Side chains at the interface between an antibody Fv and RaiA

The target is the ribosome-associated translation inhibitor RaiA: MVSRPLLSTFRPLLLKCMYINIQPKSMELTDAVKSYCEEKFHMLEKYYDHIEEINCELGMTSRKHNKGSIYTCTGHLFVPGKDFYVEKQEEDLYKAIDKVKDHLQEMLVDWKEKKRG

The starting binder is an antibody Fv: VH: QVQLVESGGGVVRPGRSLRLSCAASGFTLSNYRMNWVRQAPGKGLEWVAYIRRRTNRSYYRDSVKGRFTISRDDSKNTLYLQMNSLRTEDTAVYYCARSGGGDDDDDDLLGAMDVWGLGTTVTVSS VL: DIVMTQSPLSLSVTPGEPASISCRSSQSVQDSDGYSFLDWYLQKPGHSPQLLIYLASNRFSGVPDRFSGSGSGTEYTLKISRVEAEDVGVYYCMQHLDRIRTFGQGTKLEIK

The two are predicted to dock like this:
Amino acid sequence: MVSRPLLSTFRPLLLKCMYINIQPKSMELTDAVKSYCEEKFHMLEKYYDHIEEINCELGMTSRKHNKGSIYTCTGHLFVPGKDFYVEKQEEDLYKAIDKVKDHLQEMLVDWKEKKRG
Amino acid sequence: QVQLVESGGGVVRPGRSLRLSCAASGFTLSNYRMNWVRQAPGKGLEWVAYIRRRTNRSYYRDSVKGRFTISRDDSKNTLYLQMNSLRTEDTAVYYCARSGGGDDDDDDLLGAMDVWGLGTTVTVSS
Amino acid sequence: DIVMTQSPLSLSVTPGEPASISCRSSQSVQDSDGYSFLDWYLQKPGHSPQLLIYLASNRFSGVPDRFSGSGSGTEYTLKISRVEAEDVGVYYCMQHLDRIRTFGQGTKLEIK
């Protein structure tokens, strides 16, 4: 699939969905990684219908002595009146993204349960 | 005592700039979502912008987007509104307001504005 | 933007009598869990706004129990069971379900 030529700005008439902003830090952001993040974070819409925004930061650090790379994914999820922050480090970038998404999902579900209180 | 005090209002010509300040005391400003709300003479309240806690993520009403910038200085516990390219329709009293639900485990107010400043007046006229 | 429409825009009430202010939104301000992101504020003459009701029906600390809020979806009501002289001012509803927060145009309450 060819990735969409998306602007980071909101598209008209679809604002009822959340914004996902993905920024690299100390690494390049490929179309494949961007699409994977977007797909994973869009899954969170199943758990709450008014997620305002998710800010994702992706980083990479090469370890010394040719021991490969450590990838960091941070996710900052915003809902009306609350926000959640998660950071995960893994040797596999996609795994880091998965873990951030899973943890944000858990925090979101927990928050919804307290709200019903 | 929780308190917000605005300053920096004044009279300016269209096209000029002003920076409003809002000094917070009695709480840590960066733990709360912070808002600017304005009220034109004889008119109702109009939300202008907010900045999220702990980050620089911010949102603006359309009529000020690109001209106004909300920010904060955590070391001074102070919120700012940089207003550029001012227009006569920007004339108003400007309030800063704290949204509740800012502390780590306090969801009770879920973003309602529980603390307001006294306001500072901005007049834009030629 | 979600448009908030208040009615009436002006209200004159005999002391001791009830008052009711309506707020209608152009789209639901209620999430799928049934939580309404709708607050009520009072601005007394010469003062800054103050929070009265948050999340449609919860009274803020220090607000007398003669104030109550209710509603769902797109229709919300603020009621004052027995109006007192100190209740004079302009009442605003505000939604914050959307990132772009919007106020109603205000309802001025006066004493007859």

Binder residues carry H: for the heavy chain or L: for the light chain, numbered sequentially along each, and target residues have no prefix. The structures are computed, and every change in binding is a prediction, not a measurement.

The site spans strands bearing Glu52, Glu53, Phe78, Lys82 and Asp83, loops bearing Tyr48, Asp49, His50, Pro80 and Gly81, and a basic helical stretch with Lys112, Lys115 and Arg116. Each step mutates the best design so far, called the reference, and is compared with it.

Step 1 evaluates L:glutamine 30 to glutamate with L:phenylalanine 60 to alanine. This variant is predicted to bind about as strongly as the reference, which stays. L:Gln30 only grazes His50, and neither L:Phe60 nor the replacements make steady contact, so there is probably little to lose. Nearby, L:Tyr35 gains packing against Arg116.

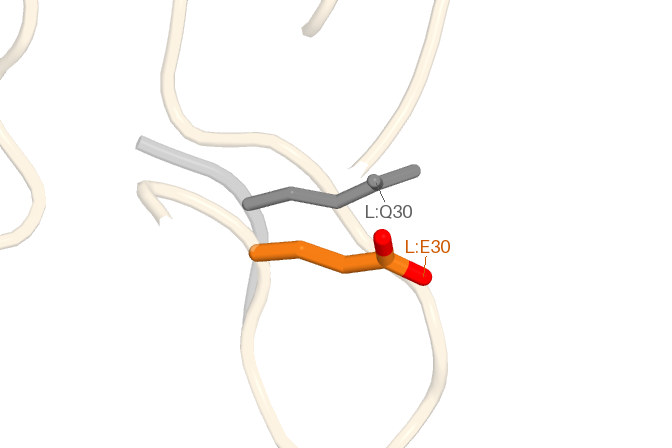
L:glutamine 30 to glutamate, old side chain gray and new orange, with no target residue (blue in other close-ups) near enough to draw. Here and below, any dashes link polar atoms that lie close in one sampled model; the text counts only contacts that most of the models share.

In step 2, L:aspartate 31 to glutamate makes a weaker predicted binder. L:Asp31, in CDR-L1, packs against Tyr48, hydrogen-bonds to it and forms a salt bridge with Lys115. The variant cannot be placed reliably, but since glutamate keeps the charge, its extra length is the likely problem.

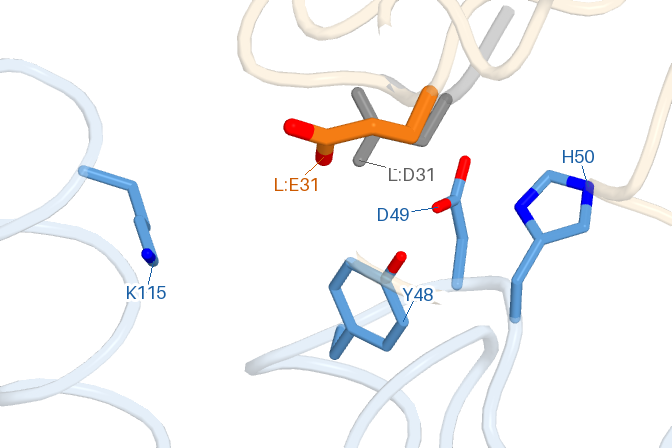
L:aspartate 31 to glutamate, with Tyr48 and Lys115.

Step 3 pairs L:serine 32 to tyrosine with L:arginine 99 to tyrosine, and the computed verdict is an impaired binder. L:Ser32 hydrogen-bonds to Asp49, while L:Arg99 in CDR-L3 lies against Tyr19 and bonds to the Glu52 backbone. Bulky rings may disturb these bonds, but the new pose is uncertain and neither mutation is isolated.

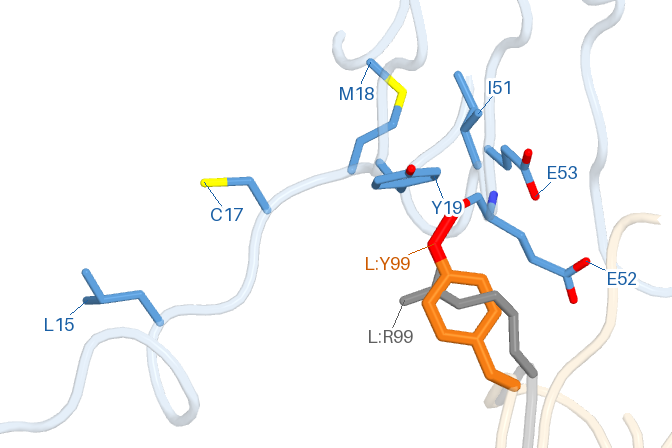
L:arginine 99 to tyrosine, with Cys17, Tyr19 and Glu52.

The thing to know about step 4, L:aspartate 31 to tyrosine, is that it greatly weakens the predicted interaction. No dependable pose emerges. Tyrosine cannot form the salt bridge to Lys115, and its ring may crowd Tyr48.

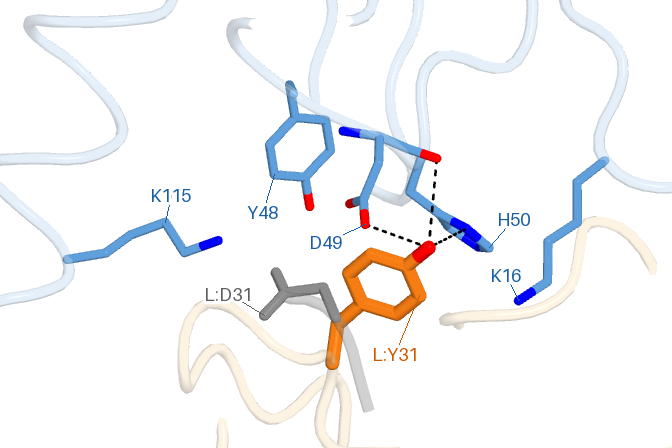
L:aspartate 31 to tyrosine, with Tyr48, His50 and Lys115.

Here is what L:phenylalanine 37 to leucine with L:leucine 97 to arginine does in step 5: it sharply lowers predicted affinity. Both original residues rest on Pro80, and L:Leu97 also on His50. The new contacts are uncertain, but shrinking one nonpolar side chain and charging the other plausibly spoils this packing.

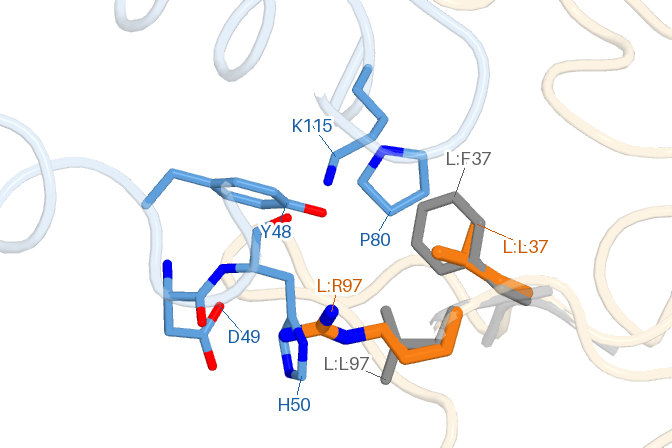
L:phenylalanine 37 to leucine and L:leucine 97 to arginine, laid onto the earlier pose, with His50 and Pro80.

After step 6, H:tyrosine 50 to arginine, the expected affinity is lower. H:Tyr50 in CDR-H2 only brushes Glu52, and the variant has no reliable pose. Arginine might seem a natural partner for glutamate, but H:Arg52 and L:Arg101 already pair with Glu52, so more positive charge may be unwelcome.

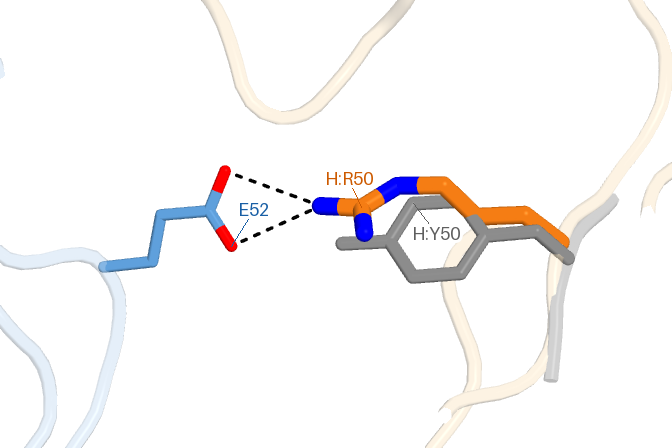
H:tyrosine 50 to arginine, with Glu52.

Step 7 evaluates H:arginine 33 to phenylalanine with H:arginine 52 to lysine. This variant is predicted to bind more strongly and becomes the reference. In CDR-H1, H:Arg33 merely skims the surface, whereas H:Phe33 packs against Phe78, Gly81 and Lys82. H:Lys52 keeps the Glu52 salt bridge and Phe78 contact and adds packing against Glu53. Elsewhere, H:Thr55 meets Phe78 and L:Arg99 bonds to the Cys17 backbone, though L:Tyr35 loses its bond to the Lys115 backbone. Trading a loosely held charge for a packed ring probably helps, but either mutation could contribute.

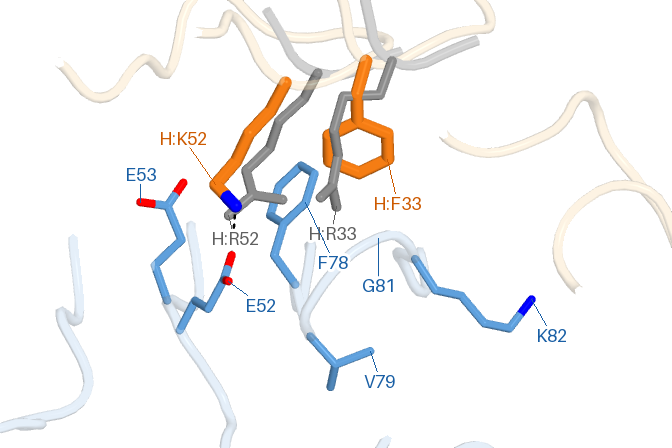
H:arginine 33 to phenylalanine and H:arginine 52 to lysine, with Glu52, Phe78 and Lys82.

In step 8, H:glycine 100 to glutamate with L:tyrosine 35 to valine makes a far weaker predicted binder. H:Gly100 in CDR-H3 lightly touches Gly81, and L:Tyr35 lies against Lys115. Glutamate may lack room, or valine may lose that packing; without a trustworthy pose, the cause stays open.

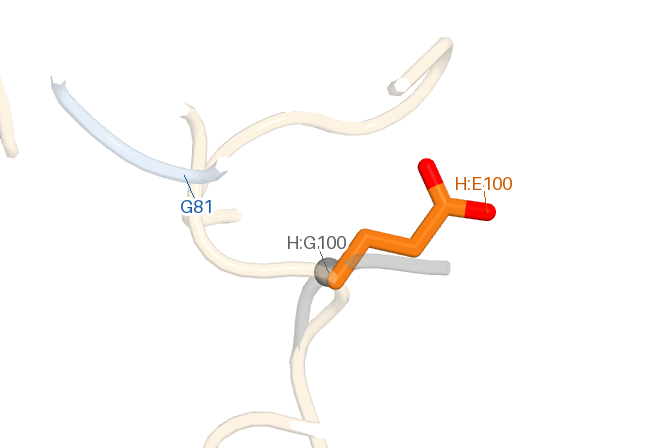
H:glycine 100 to glutamate, laid onto the earlier pose, with Gly81.

Step 9 pairs L:aspartate 33 to alanine with L:arginine 99 to tryptophan, and the computed verdict is a roughly equivalent binder. L:Ala33 gives up salt bridges to Lys112, Lys115 and Arg116. L:Trp99 loses the bonds to the Cys17 and Glu52 backbones but packs against Lys16 and Glu52. Exposed salt bridges may be worth little, or the new packing may offset the losses. Neither mutation is kept.

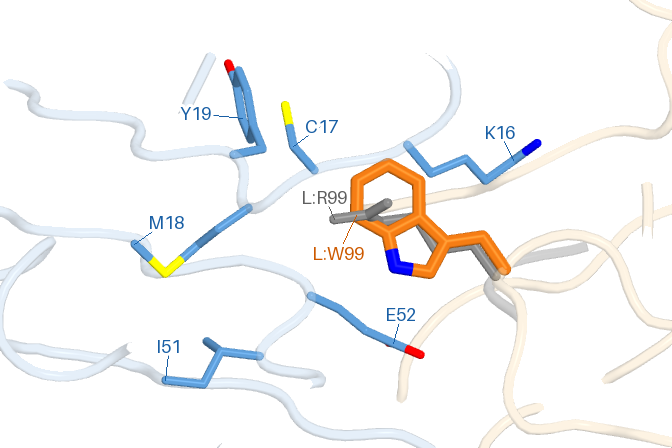
L:arginine 99 to tryptophan, with Lys16, Cys17 and Glu52.

Step 10, L:aspartate 31 to tyrosine with L:arginine 99 to isoleucine, greatly weakens the predicted interaction. The pose is unresolved, but tyrosine lacks the charge that pairs with Lys115, and isoleucine's side chain cannot hydrogen-bond. L:Tyr31 alone is very costly in step 4, so isoleucine's share is unknown.

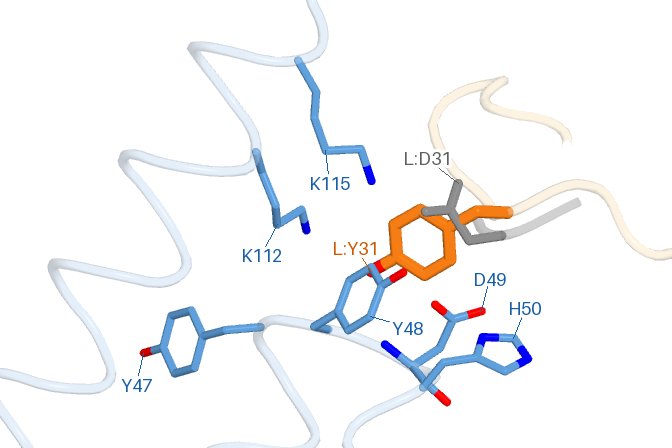
L:aspartate 31 to tyrosine, laid onto the earlier pose, with Tyr48 and Lys115.

Here is what L:arginine 101 to lysine does in step 11: it raises predicted affinity. L:Arg101 in CDR-L3 pairs with Glu52 in the starting design, but in the current reference it only grazes Glu52 and Gly81. Lysine restores the salt bridge, perhaps because its compact charged tip fits better. This variant becomes the reference.

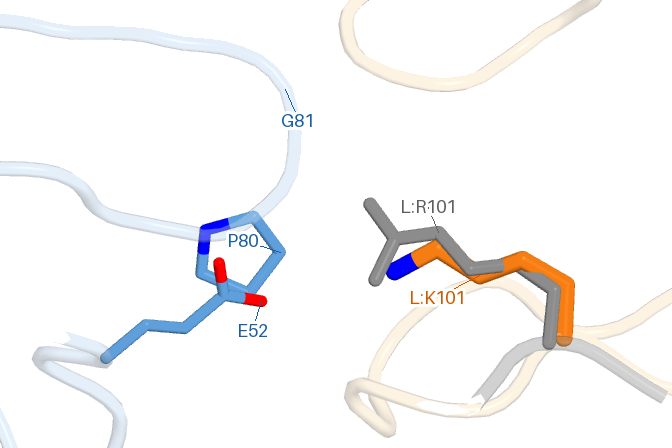
L:arginine 101 to lysine, with Glu52, Pro80 and Gly81.

After step 12, L:aspartate 31 to asparagine, the expected affinity is much lower. Asparagine keeps the hydrogen bond to Tyr48 but loses the packing there and the Lys115 salt bridge, and L:Asp98 loses its bridge to Lys16. Together with step 2, this suggests that the position needs both negative charge and short reach.

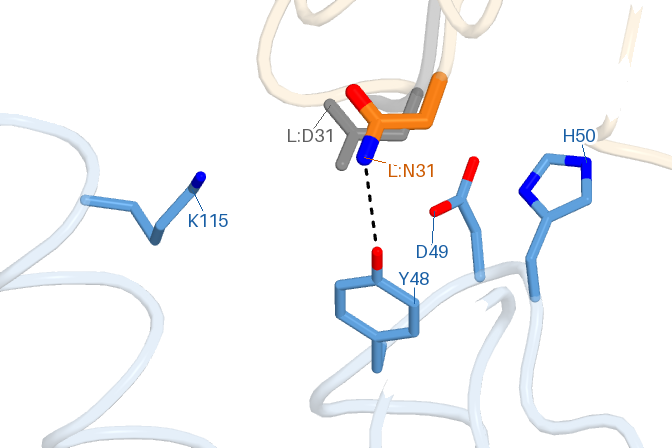
L:aspartate 31 to asparagine, with Tyr48 and Lys115.

Step 13 is H:phenylalanine 33 to histidine, and the computed verdict is a severely impaired binder. Histidine still meets Phe78 and Gly81 but no longer Lys82. A larger, less polar ring seems to suit this patch, although the modest change in contacts hardly explains so large a drop.

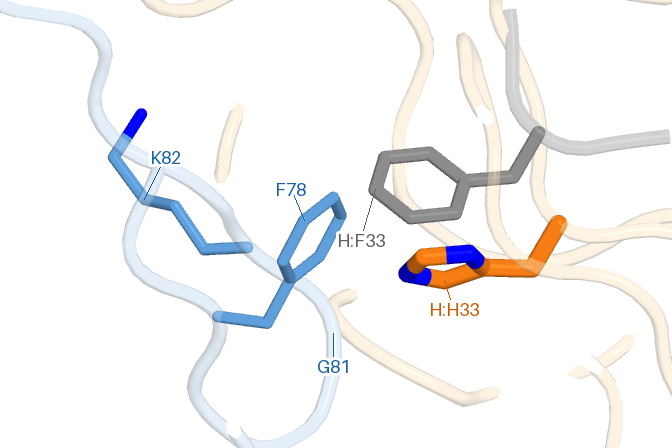
H:phenylalanine 33 to histidine, with Phe78, Gly81 and Lys82.

Step 14 evaluates L:leucine 97 to tyrosine with L:arginine 99 to lysine. This variant is predicted to bind more weakly. L:Tyr97 stays against His50 and adds a backbone hydrogen bond to it. L:Lys99 still touches Glu52 but loses Tyr19 and the bonds to the Cys17 and Glu52 backbones, while H:Tyr50 loses a hydrogen bond to Glu52. Arginine's branched hydrogen-bond donors may matter beyond its charge, though the mutations are not separated.

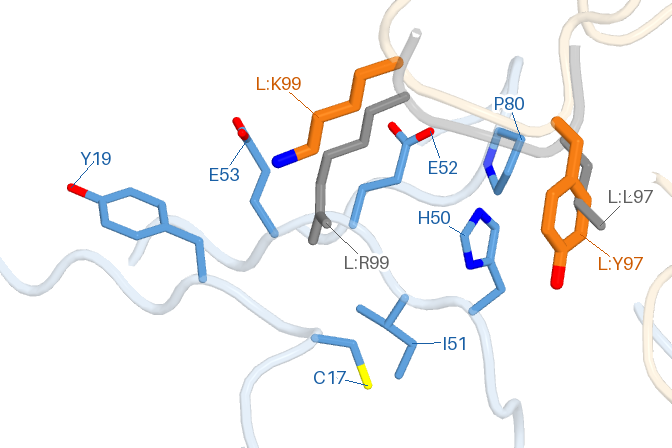
L:leucine 97 to tyrosine and L:arginine 99 to lysine, with Cys17, His50 and Glu52.

In step 15, L:arginine 99 to asparagine makes a far weaker predicted binder. The variant cannot be positioned with confidence. Asparagine is probably too short to span the Cys17 and Glu52 backbones as arginine does, and it lacks tryptophan's broad packing surface.

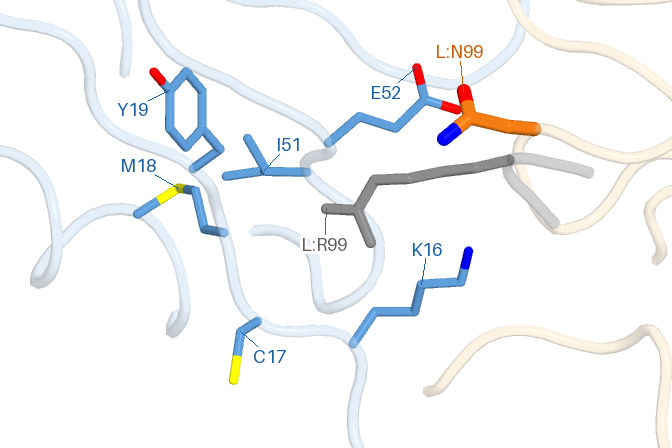
L:arginine 99 to asparagine, with Cys17, Tyr19 and Glu52.

The thing to know about step 16, H:lysine 52 to tyrosine with L:tyrosine 35 to threonine, is that it strengthens the predicted interaction. H:Tyr52 replaces the Glu52 salt bridge with a hydrogen bond and still packs against Glu53 and Phe78. L:Thr35 stays against Lys115 and adds a hydrogen bond to it. Less crowding of positive charge around Glu52, the new bond to Lys115, or both could explain the gain. Both mutations enter the reference.

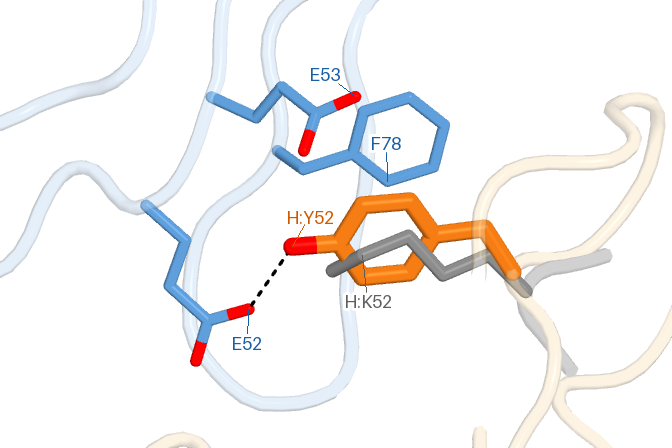
H:lysine 52 to tyrosine, with Glu52, Glu53 and Phe78.

Here is what H:arginine 53 to tyrosine with L:serine 32 to lysine does in step 17: it sharply lowers predicted affinity. H:Tyr53 removes a positive charge near Lys82 but trades the Asp83 salt bridge for a hydrogen bond. L:Lys32 touches Asp49 without serine's hydrogen bonds and forms no salt bridge, and H:Thr55 loses Phe78. The lost contacts apparently outweigh any relief of repulsion, and either mutation may be responsible.

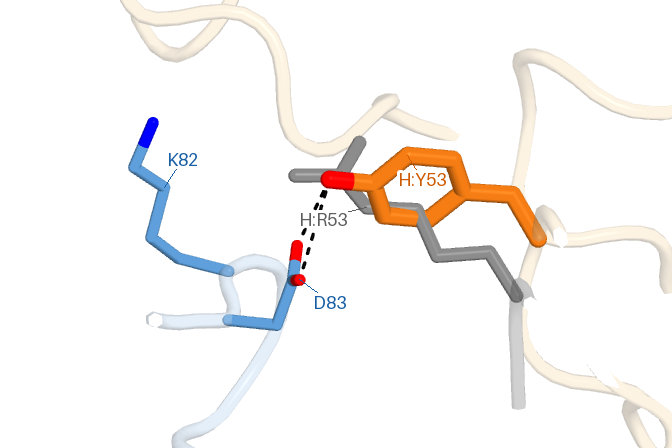
H:arginine 53 to tyrosine, with Lys82 and Asp83.

The best design overall is the reference from step 16, which carries H:Phe33, H:Tyr52, L:Thr35 and L:Lys101 and is predicted to bind far better than the start: VH: QVQLVESGGGVVRPGRSLRLSCAASGFTLSNYFMNWVRQAPGKGLEWVAYIYRRTNRSYYRDSVKGRFTISRDDSKNTLYLQMNSLRTEDTAVYYCARSGGGDDDDDDLLGAMDVWGLGTTVTVSS VL: DIVMTQSPLSLSVTPGEPASISCRSSQSVQDSDGTSFLDWYLQKPGHSPQLLIYLASNRFSGVPDRFSGSGSGTEYTLKISRVEAEDVGVYYCMQHLDRIKTFGQGTKLEIK

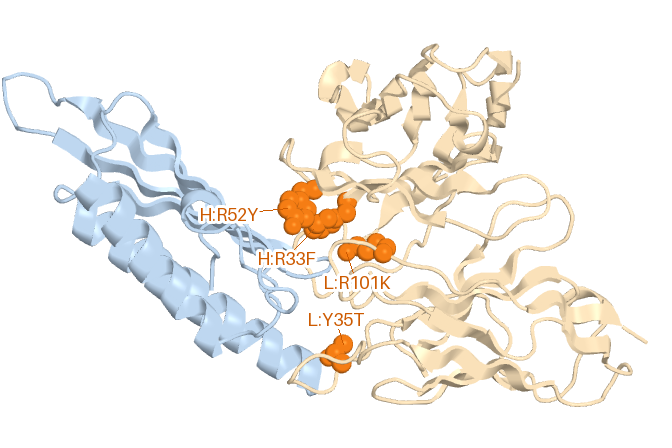
The final complex, with the target pale blue, the binder pale orange and side chains that differ from the start as orange spheres.

On the light chain, the predictions favor a short acid, L:Asp31, against Tyr48 and Lys115, and a long hydrogen-bond donor, L:Arg99, along the Cys17 and Glu52 backbones, though tryptophan is tolerated there alongside L:Ala33. They also prefer L:Lys101 to arginine near Glu52. Paired mutations suggest, less firmly, small hydroxyl side chains at L:32 and L:35 and nonpolar ones at L:37 and L:97, over Pro80 and His50.

On the heavy chain, they favor a nonpolar ring, H:Phe33, over Phe78, Gly81 and Lys82. On paired evidence, they also support H:Tyr52 beside Glu52 and H:Arg53 opposite Asp83. They argue against lengthening or neutralizing L:Asp31, shortening L:Arg99, putting histidine at H:33, and adding another arginine beside Glu52 at H:50.